A nanobody against a methyltransferase DNA-binding domain

The target was a Bacteroidota protein containing a methylated-DNA-[protein]-cysteine S-methyltransferase DNA-binding domain, and the sequence used may be only one domain of it. Every structure and change in binding described here was computed, not measured.

Target sequence: MIPRNPTEAQRNFFQEVHEVVRLVPAGRVTTYGAIAHYLGARHGARMVGWAMMAAHTADGYVPAHRVINRNGQLTGRLHFATPTAMQEALEAEGVRVIEDEVQEFKRLFWDPTAELE

Starting nanobody: EVQLVESGGGVVQPGRSLRLSCAASGFTLSDSLMHWVRQAPGKGLEWIGNIDSDGSTLYNPSLKSLVTISRDDSTNTLYLQMNSLRAEDTAIYYCAKDDYPYYSSDFQGPFPYWGKGTLVTVSS

Backbone model:
Amino acid sequence: MIPRNPTEAQRNFFQEVHEVVRLVPAGRVTTYGAIAHYLGARHGARMVGWAMMAAHTADGYVPAHRVINRNGQLTGRLHFATPTAMQEALEAEGVRVIEDEVQEFKRLFWDPTAELE
Amino acid sequence: EVQLVESGGGVVQPGRSLRLSCAASGFTLSDSLMHWVRQAPGKGLEWIGNIDSDGSTLYNPSLKSLVTISRDDSTNTLYLQMNSLRAEDTAIYYCAKDDYPYYSSDFQGPFPYWGKGTLVTVSS
Repeated sequence: MIPRNPTEAQRNFFQEVHEVVRLVPAGRVTTYGAIAHYLGARHGARMVGWAMMAAHTADGYVPAHRVINRNGQLTGRLHFATPTAMQEALEAEGVRVIEDEVQEFKRLFWDPTAELE
Repeated sequence: EVQLVESGGGVVQPGRSLRLSCAASGFTLSDSLMHWVRQAPGKGLEWIGNIDSDGSTLYNPSLKSLVTISRDDSTNTLYLQMNSLRAEDTAIYYCAKDDYPYYSSDFQGPFPYWGKGTLVTVSS
């Protein structure tokens, strides 16, 4: 396959990522890898990251601040309007962040595979 | 050493087209996954799309019909063609080299190598 433009399958994946992220509760966090695994793209965490880099132009609100890497780090923070906006959004929901890392990550982790049956 | 230099930005009227260039040195474009991203004033980074070593492309769905990524391997130059420009396309445009594994189990943040960007201003 040699696509020069996104296929409908690729467009649907971004939409599916955004729909899963909309389901993450306030005060919880999930990871790029957990979303990818849930959607059947086991090695697609990079593509989930690209979909999150497109989240602010998605149809409808996407709580992108709730998606972090597997080590609890705010690796997506530069997709937000200011360098601290992602941390501020998490802190407004009661999630502590120190040096770009979510504290108590294990307790706050929301795995869509476990949570969405 | 990896260097990326964007050019071709400037002031353009809405509805016009513009082609941006990214001159790469220190590596071969056709061996790499390359991205275009942009940052509008007061906004975060927005991913535009990429081109993989085999020439396949993937685009941000919101921009799909407005942009085309291509490259010229003989000049080691990456291009971004933008059509039907709108005021909201005003941004600094960057090319970036990705050397993270495509099927990584994690997203490690922004790409490791960036150009300094080229400013596009769409003025009505």

The starting design lay against the target with both its framework and its binding loops, the CDRs. Binder Leu33, His35, Trp47, Leu58, Tyr102 and Phe111 gathered around target Trp50, and binder Trp47 and Phe111 also covered Met53 on the same target helix. In CDR3, Asp98 and Asp106 formed salt bridges with target Arg46 and Arg70, respectively, while Phe107 rested against target Tyr32, Gly49 and Thr75. A script made each variant from the best design so far, called the parent sequence.

1. P110G replaced a CDR3 proline that lay against target Leu78. Against the target, this form was predicted to perform far better than the starting design, and it became the parent sequence. Gly110 made no lasting contact, while binder Lys64 gained one with target Thr7. Since the swap removed a contact, the benefit probably came from the backbone: glycine permits loop shapes that the proline ring forbids.

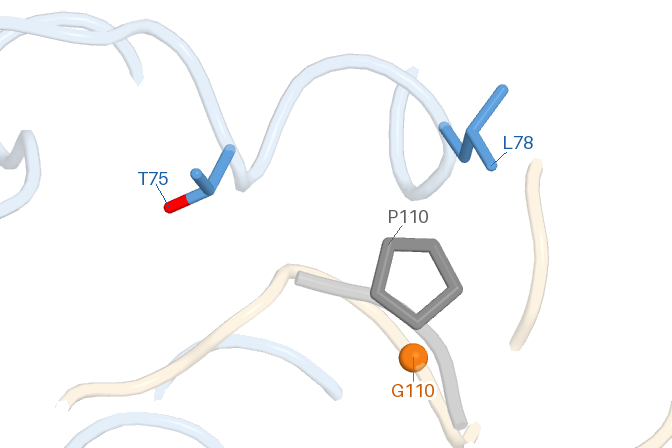
P110G is shown near target Thr75 and Leu78, with the old side chain in gray, the new in orange and target residues in blue. Only one of the repeated predictions is pictured each time, with dashes for its possible hydrogen bonds; the text counts only contacts that most of the models share.

2. S105Y/F107W/G109K enlarged three CDR3 residues. Ser105 had grazed target Ala45 and Arg46, and Phe107 had nestled among target Tyr32, Gly49, Met53 and His79. The backbones of Phe107 and Gly109 had hydrogen-bonded to target Thr75 and His79, respectively. The computed outcome for engagement of the target was a large loss, and the variant was dropped. It could not be placed reliably, so its contacts were unknown, although crowding of a closely fitted loop was a plausible cause.

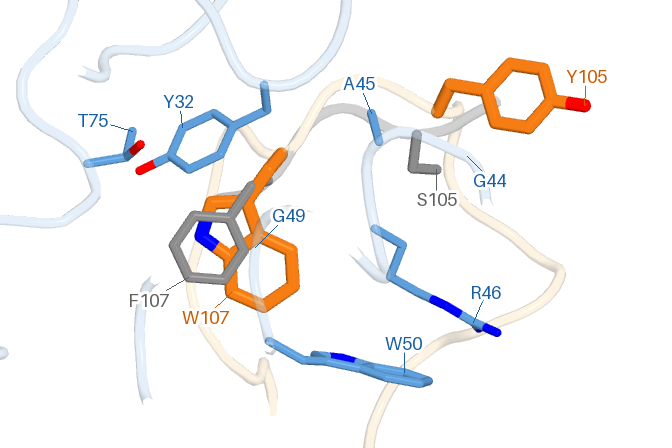
F107W and S105Y are shown with target residues including Tyr32, Arg46, Trp50 and Thr75.

3. Y102S/D106Q/G109L again altered CDR3. The backbones of Tyr102 and Gly109 had bonded to target Arg46 and His79, respectively, while Asp106 had touched target Asn69 and bonded to the backbone of target Arg70. The variant was predicted to bind far worse and was discarded. Ser102 only brushed Arg46, Gln106 touched Arg70 without the bond, and Leu109 traded its bond for packing against target Met53 and His79. Several framework contacts also went. The added nonpolar contact may have been too little to repay the lost hydrogen bonds and negative charge.

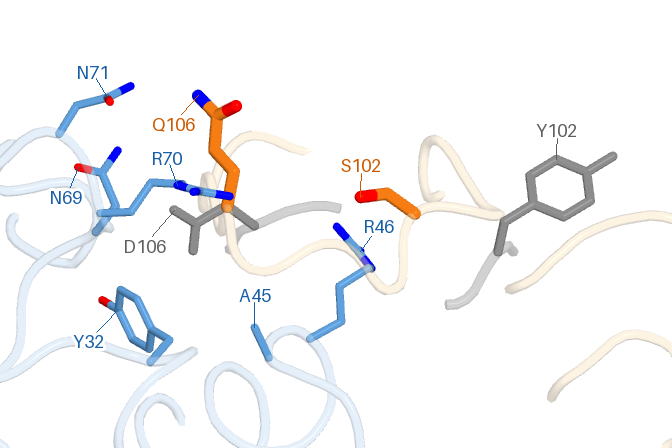
D106Q and Y102S are shown with target residues including Arg46, Asn69 and Arg70.

4. Y102R/S105A/F111H changed the CDR3 tyrosine bonded to target Arg46, the serine skimming target Ala45 and Arg46, and the phenylalanine covering target Met53. In short, the prediction was much worse binding, so the parent sequence stayed. Neither Arg102 nor His111 held a contact, and Ala105 made only faint ones. Placing a positive charge near Arg46 and uncovering Met53 were both plausible costs, but they could not be separated.

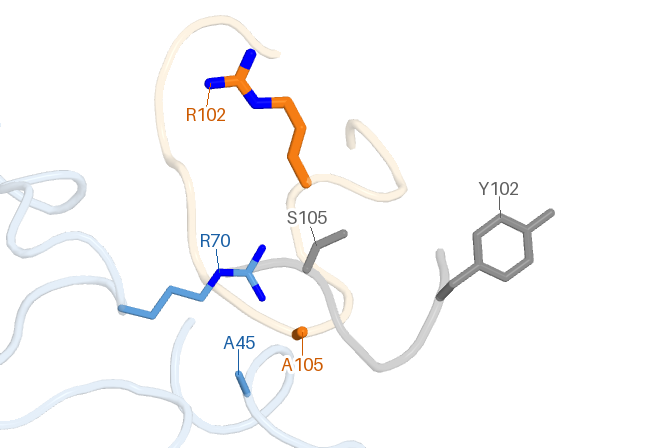
Y102R and S105A are shown with target Ala45 and Arg70, the old binder superimposed on the new pose.

5. Y102D/S104D/F107Y added two acids and a hydroxyl to CDR3. Tyr102 had bonded through its backbone to target Arg46, Ser104 had no regular partner, and Phe107 had sat among target Tyr32, Gly49, Met53 and His79. The modelling made this a likely improvement, and it became the parent sequence. Tyr107 kept the backbone bond to target Thr75, reached Arg46 and added a hydrogen bond to His79. The Asp104 backbone bonded to target Arg70, while Asp102 only grazed Arg46. The new bonds and the negative charge near two arginines may each have helped.

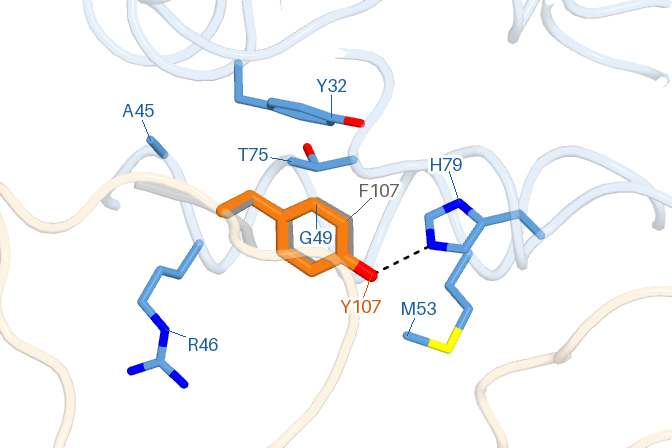
F107Y is shown with target residues including Tyr32, Arg46, Thr75 and His79.

6. S56D/D102Y/Y107F changed a CDR2 serine with no stable contact and reverted two CDR3 residues: Asp102, lightly touching target Arg46, and Tyr107, bonded to target His79. Following these swaps, the modelled complex was less stable, and they were not kept. Asp56 and Tyr102 found no steady partner. Phe107 regained target Met53 but lost the His79 bond and the Arg46 contact. This suggested that Asp102, Tyr107 or both had been useful, although Asp56 could also have carried a cost.

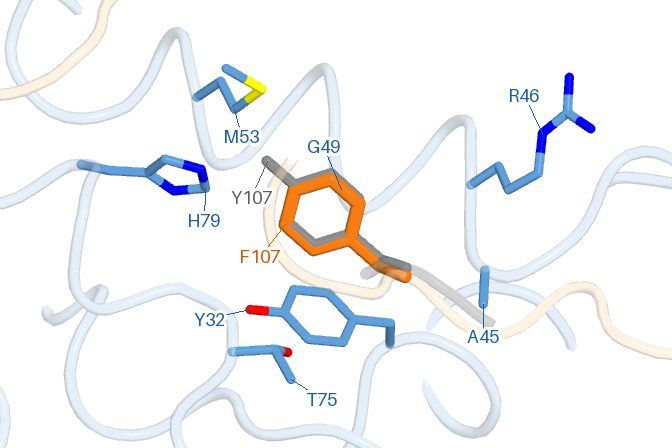
Y107F is shown with target residues including Tyr32, Arg46, Met53 and His79.

7. Y100S/Y103S/P112D replaced three ring-bearing residues in CDR3. Tyr100 had brushed target Arg46, Tyr103 had lain on target Ala41, His43 and Gly44, and Pro112 had no persistent contact. Against the target, this form was predicted to perform better, and it became the parent sequence. The Ser100 backbone bonded to Arg46, and the Ser103 backbone paired with that of target Ala45, while Asp112 stayed unengaged. In the framework, Leu45 gained target His79 and Trp47 gained target Ala54, although two bonds to target Thr57 were lost. Smaller side chains may have let the loop's main chain approach the target helix.

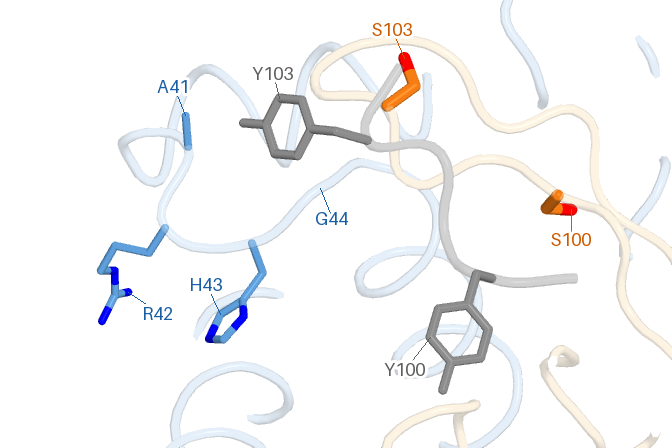
Y103S and Y100S are shown with target Ala41, Arg42, His43 and Gly44.

8. S100G/S103G/F111A trimmed the CDR3 serines bonded to target Arg46 and Ala45, along with the ring on target Met53. The predicted outcome for engagement was a large loss, and the parent sequence was retained. No trustworthy arrangement of the complex emerged, so contacts could not explain the result. Two more glycines may have loosened the loop too much, or alanine may have been too small to cover Met53.

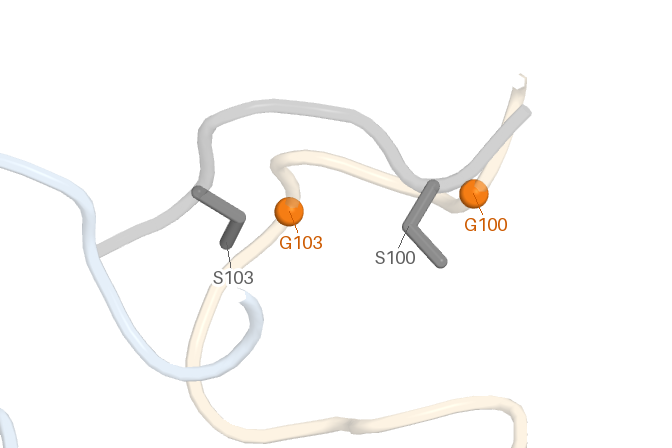
S103G and S100G are shown, with no target residue near enough to draw.

9. L33Q/S100W/D104N changed CDR1 Leu33, which lay against target Arg46 and Trp50, and two CDR3 residues: Ser100, bonded to Arg46, and Asp104, skimming target Gly33, Ala36, Gly44 and Ala45. The variant was computed to bind far worse and was set aside. Gln33 kept Trp50 and bonded to Arg46, but Trp100 merely grazed that arginine and Asn104 had no steady partner. Binder Asp52 lost its salt bridge to Arg46, and binder Ser103 lost its backbone bond. The bulky tryptophan or the missing charge may have unsettled this network.

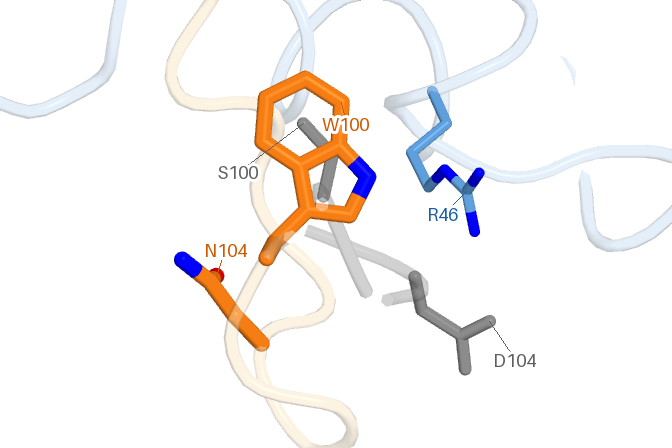
D104N and S100W are shown with target Arg46, the old binder superimposed on the new pose.

10. N50F/S103K/G110Y enlarged CDR2 Asn50, which brushed target Trp50, CDR3 Ser103, which bonded to target Ala45, and CDR3 Gly110, which skimmed target Thr75. In brief, much weaker binding was expected, and the swaps were dropped. Phe50 packed against target Trp50, but Lys103 lost the backbone bond and Tyr110 scarcely reached target Leu78. Framework contacts with target His79 and Ala54 also disappeared. A lysine beside target Arg46, or bulk at binder position 110, could have outweighed the aromatic packing.

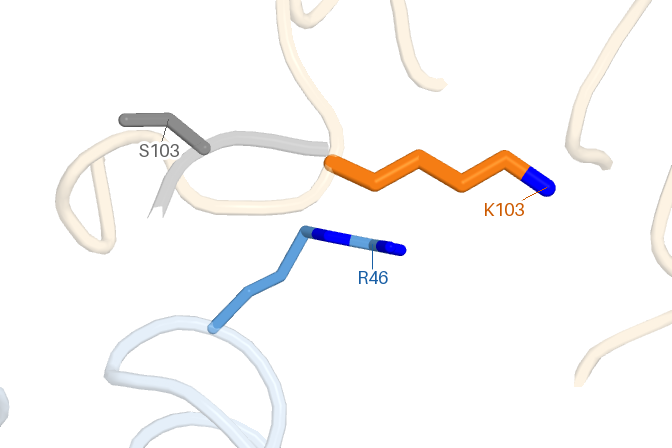
S103K is shown with target Arg46, the old binder superimposed on the new pose.

11. L33E/S105E/Q108D introduced three acids. Binder Leu33 had rested on target Arg46 and Trp50, and Ser105 had grazed target Gly33 and Ala45. In CDR3, Gln108 had hydrogen-bonded to target Asn69, Asn71 and Thr75. The calculation marked this as a likely setback, and the parent sequence stood. Glu33 kept Trp50 and formed a salt bridge with Arg46, as did binder Asp98, but Glu105 made only glancing contacts and Asp108 lost the glutamine's bonds. Extra charge pairing apparently did not replace the network that the longer, neutral side chain had supported.

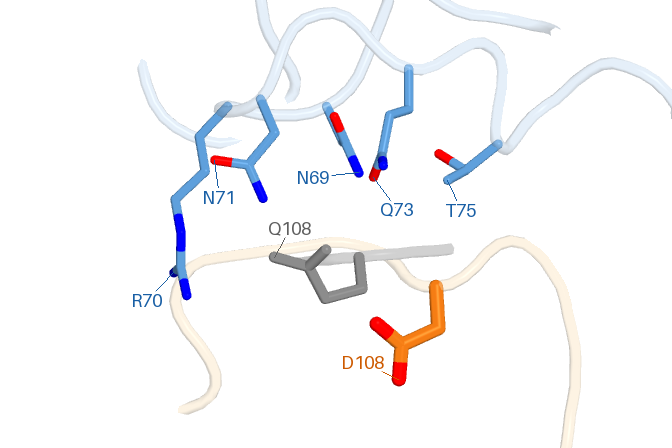
Q108D is shown with target Asn69, Arg70, Asn71, Gln73 and Thr75.

12. P101T replaced a CDR3 proline that lightly touched target Arg46. Following the swap, the complex was predicted to be less stable, so proline stayed. Thr101 touched Arg46 just as lightly, and the contacts offered no explanation. Proline may have held the loop in shape between the backbone bonds of binder Ser100 and Ser103.

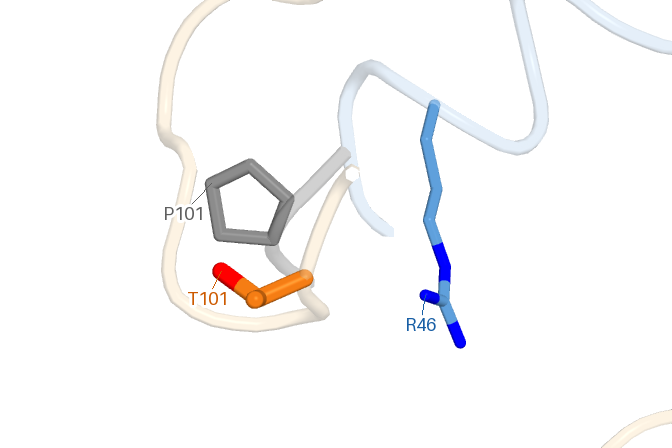
P101T is shown beside target Arg46.

13. H35V/S105N/G110T changed CDR1 His35, which lay on target Trp50, and two lightly engaged CDR3 residues: Ser105, near target Gly33 and Ala45, and Gly110, near target Thr75. Against the target, this form performed far worse in the modelling and was not kept. Val35 lost Trp50, Asn105 remained peripheral, and Thr110 pressed against Thr75. Binder Gln108 lost bonds to target Asn69 and Asn71, and binder Asp52 lost its salt bridge. Reduced cover of Trp50 or displacement of the loop by Thr110 could each have contributed.

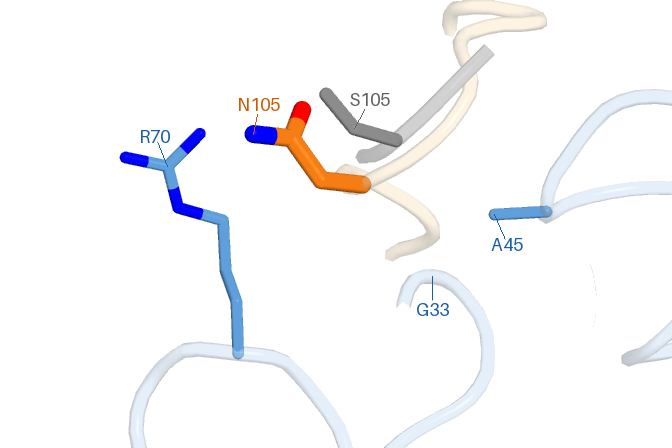
S105N is shown with target Gly33, Ala45 and Arg70.

14. L33Y/P101N/D104M replaced the CDR1 leucine on target Arg46 and Trp50, the CDR3 proline grazing Arg46, and the CDR3 aspartate lying loosely by target Gly44 and Ala45. The variant was predicted to bind worse and was discarded. Tyr33 kept both contacts, and Met104 settled against target His43 and Gly44. Arg46 changed partners, leaving binder Asp52, Ser100 and Asp102 for Asp98, Asp99 and Ser105. The contacts alone did not explain the loss, though removing Pro101 may again have mattered.

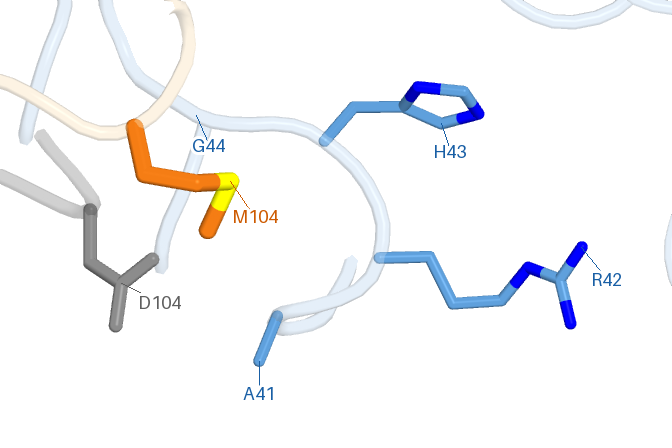
D104M is shown with target Ala41, Arg42, His43 and Gly44, the old binder superimposed on the new pose.

15. T57V exchanged a hydroxyl for a methyl on binder Thr57, a CDR2 residue that brushed target Gln10. By prediction it was likely a wash, and the parent sequence was kept. Val57 brushed target Thr7 instead, suggesting an edge position where this change in polarity mattered little.

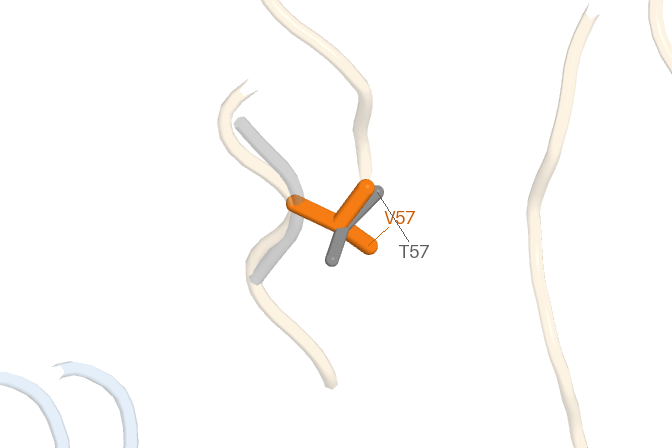
T57V is shown, with no target residue near enough to draw.

The best design was variant 7, which carried Y100S/Y102D/Y103S/S104D/F107Y/P110G/P112D and was predicted to bind far better than the start, with a confidently modelled interface.

Final nanobody: EVQLVESGGGVVQPGRSLRLSCAASGFTLSDSLMHWVRQAPGKGLEWIGNIDSDGSTLYNPSLKSLVTISRDDSTNTLYLQMNSLRAEDTAIYYCAKDDSPDSDSDYQGGFDYWGKGTLVTVSS

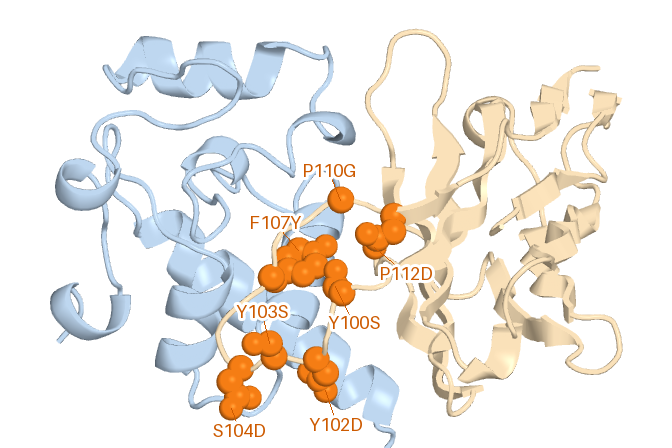
The final complex is shown with the target in pale blue, the binder in pale orange and side chains that differ from the start as orange spheres.

The predictions favored a binder that covered target Phe14, Trp50 and Met53 with nonpolar or aromatic side chains, supplied by Leu33, His35, Trp47, Leu58 and Phe111. They also favored acids at the target's arginines, with binder Asp52 and Asp102 at Arg46 and binder Asp106 at Arg70. Binder Tyr107 laid an aromatic ring against target Tyr32 and Gly49, and binder Gln108 offered an amide to target Asn69 and Asn71. The framework added hydrogen bonds, from Leu45 to target Leu78 and His79, and from Asn60 and Ser62 to target Thr57.

Within CDR3, single swaps supported glycine at 110 and proline at 101, probably for freedom at one point and stiffness at the other. The remaining preferences, including small serines at 100 and 103 whose backbones reached target Arg46 and Ala45, rested on modelled contacts and combined swaps and were less certain. The predictions went against variants that put bulk at binder position 100 or 110, placed positive charge near target Arg46, removed the rings of binder His35 or Phe111, or gave up the bonds of binder Gln108, even when new contacts formed elsewhere.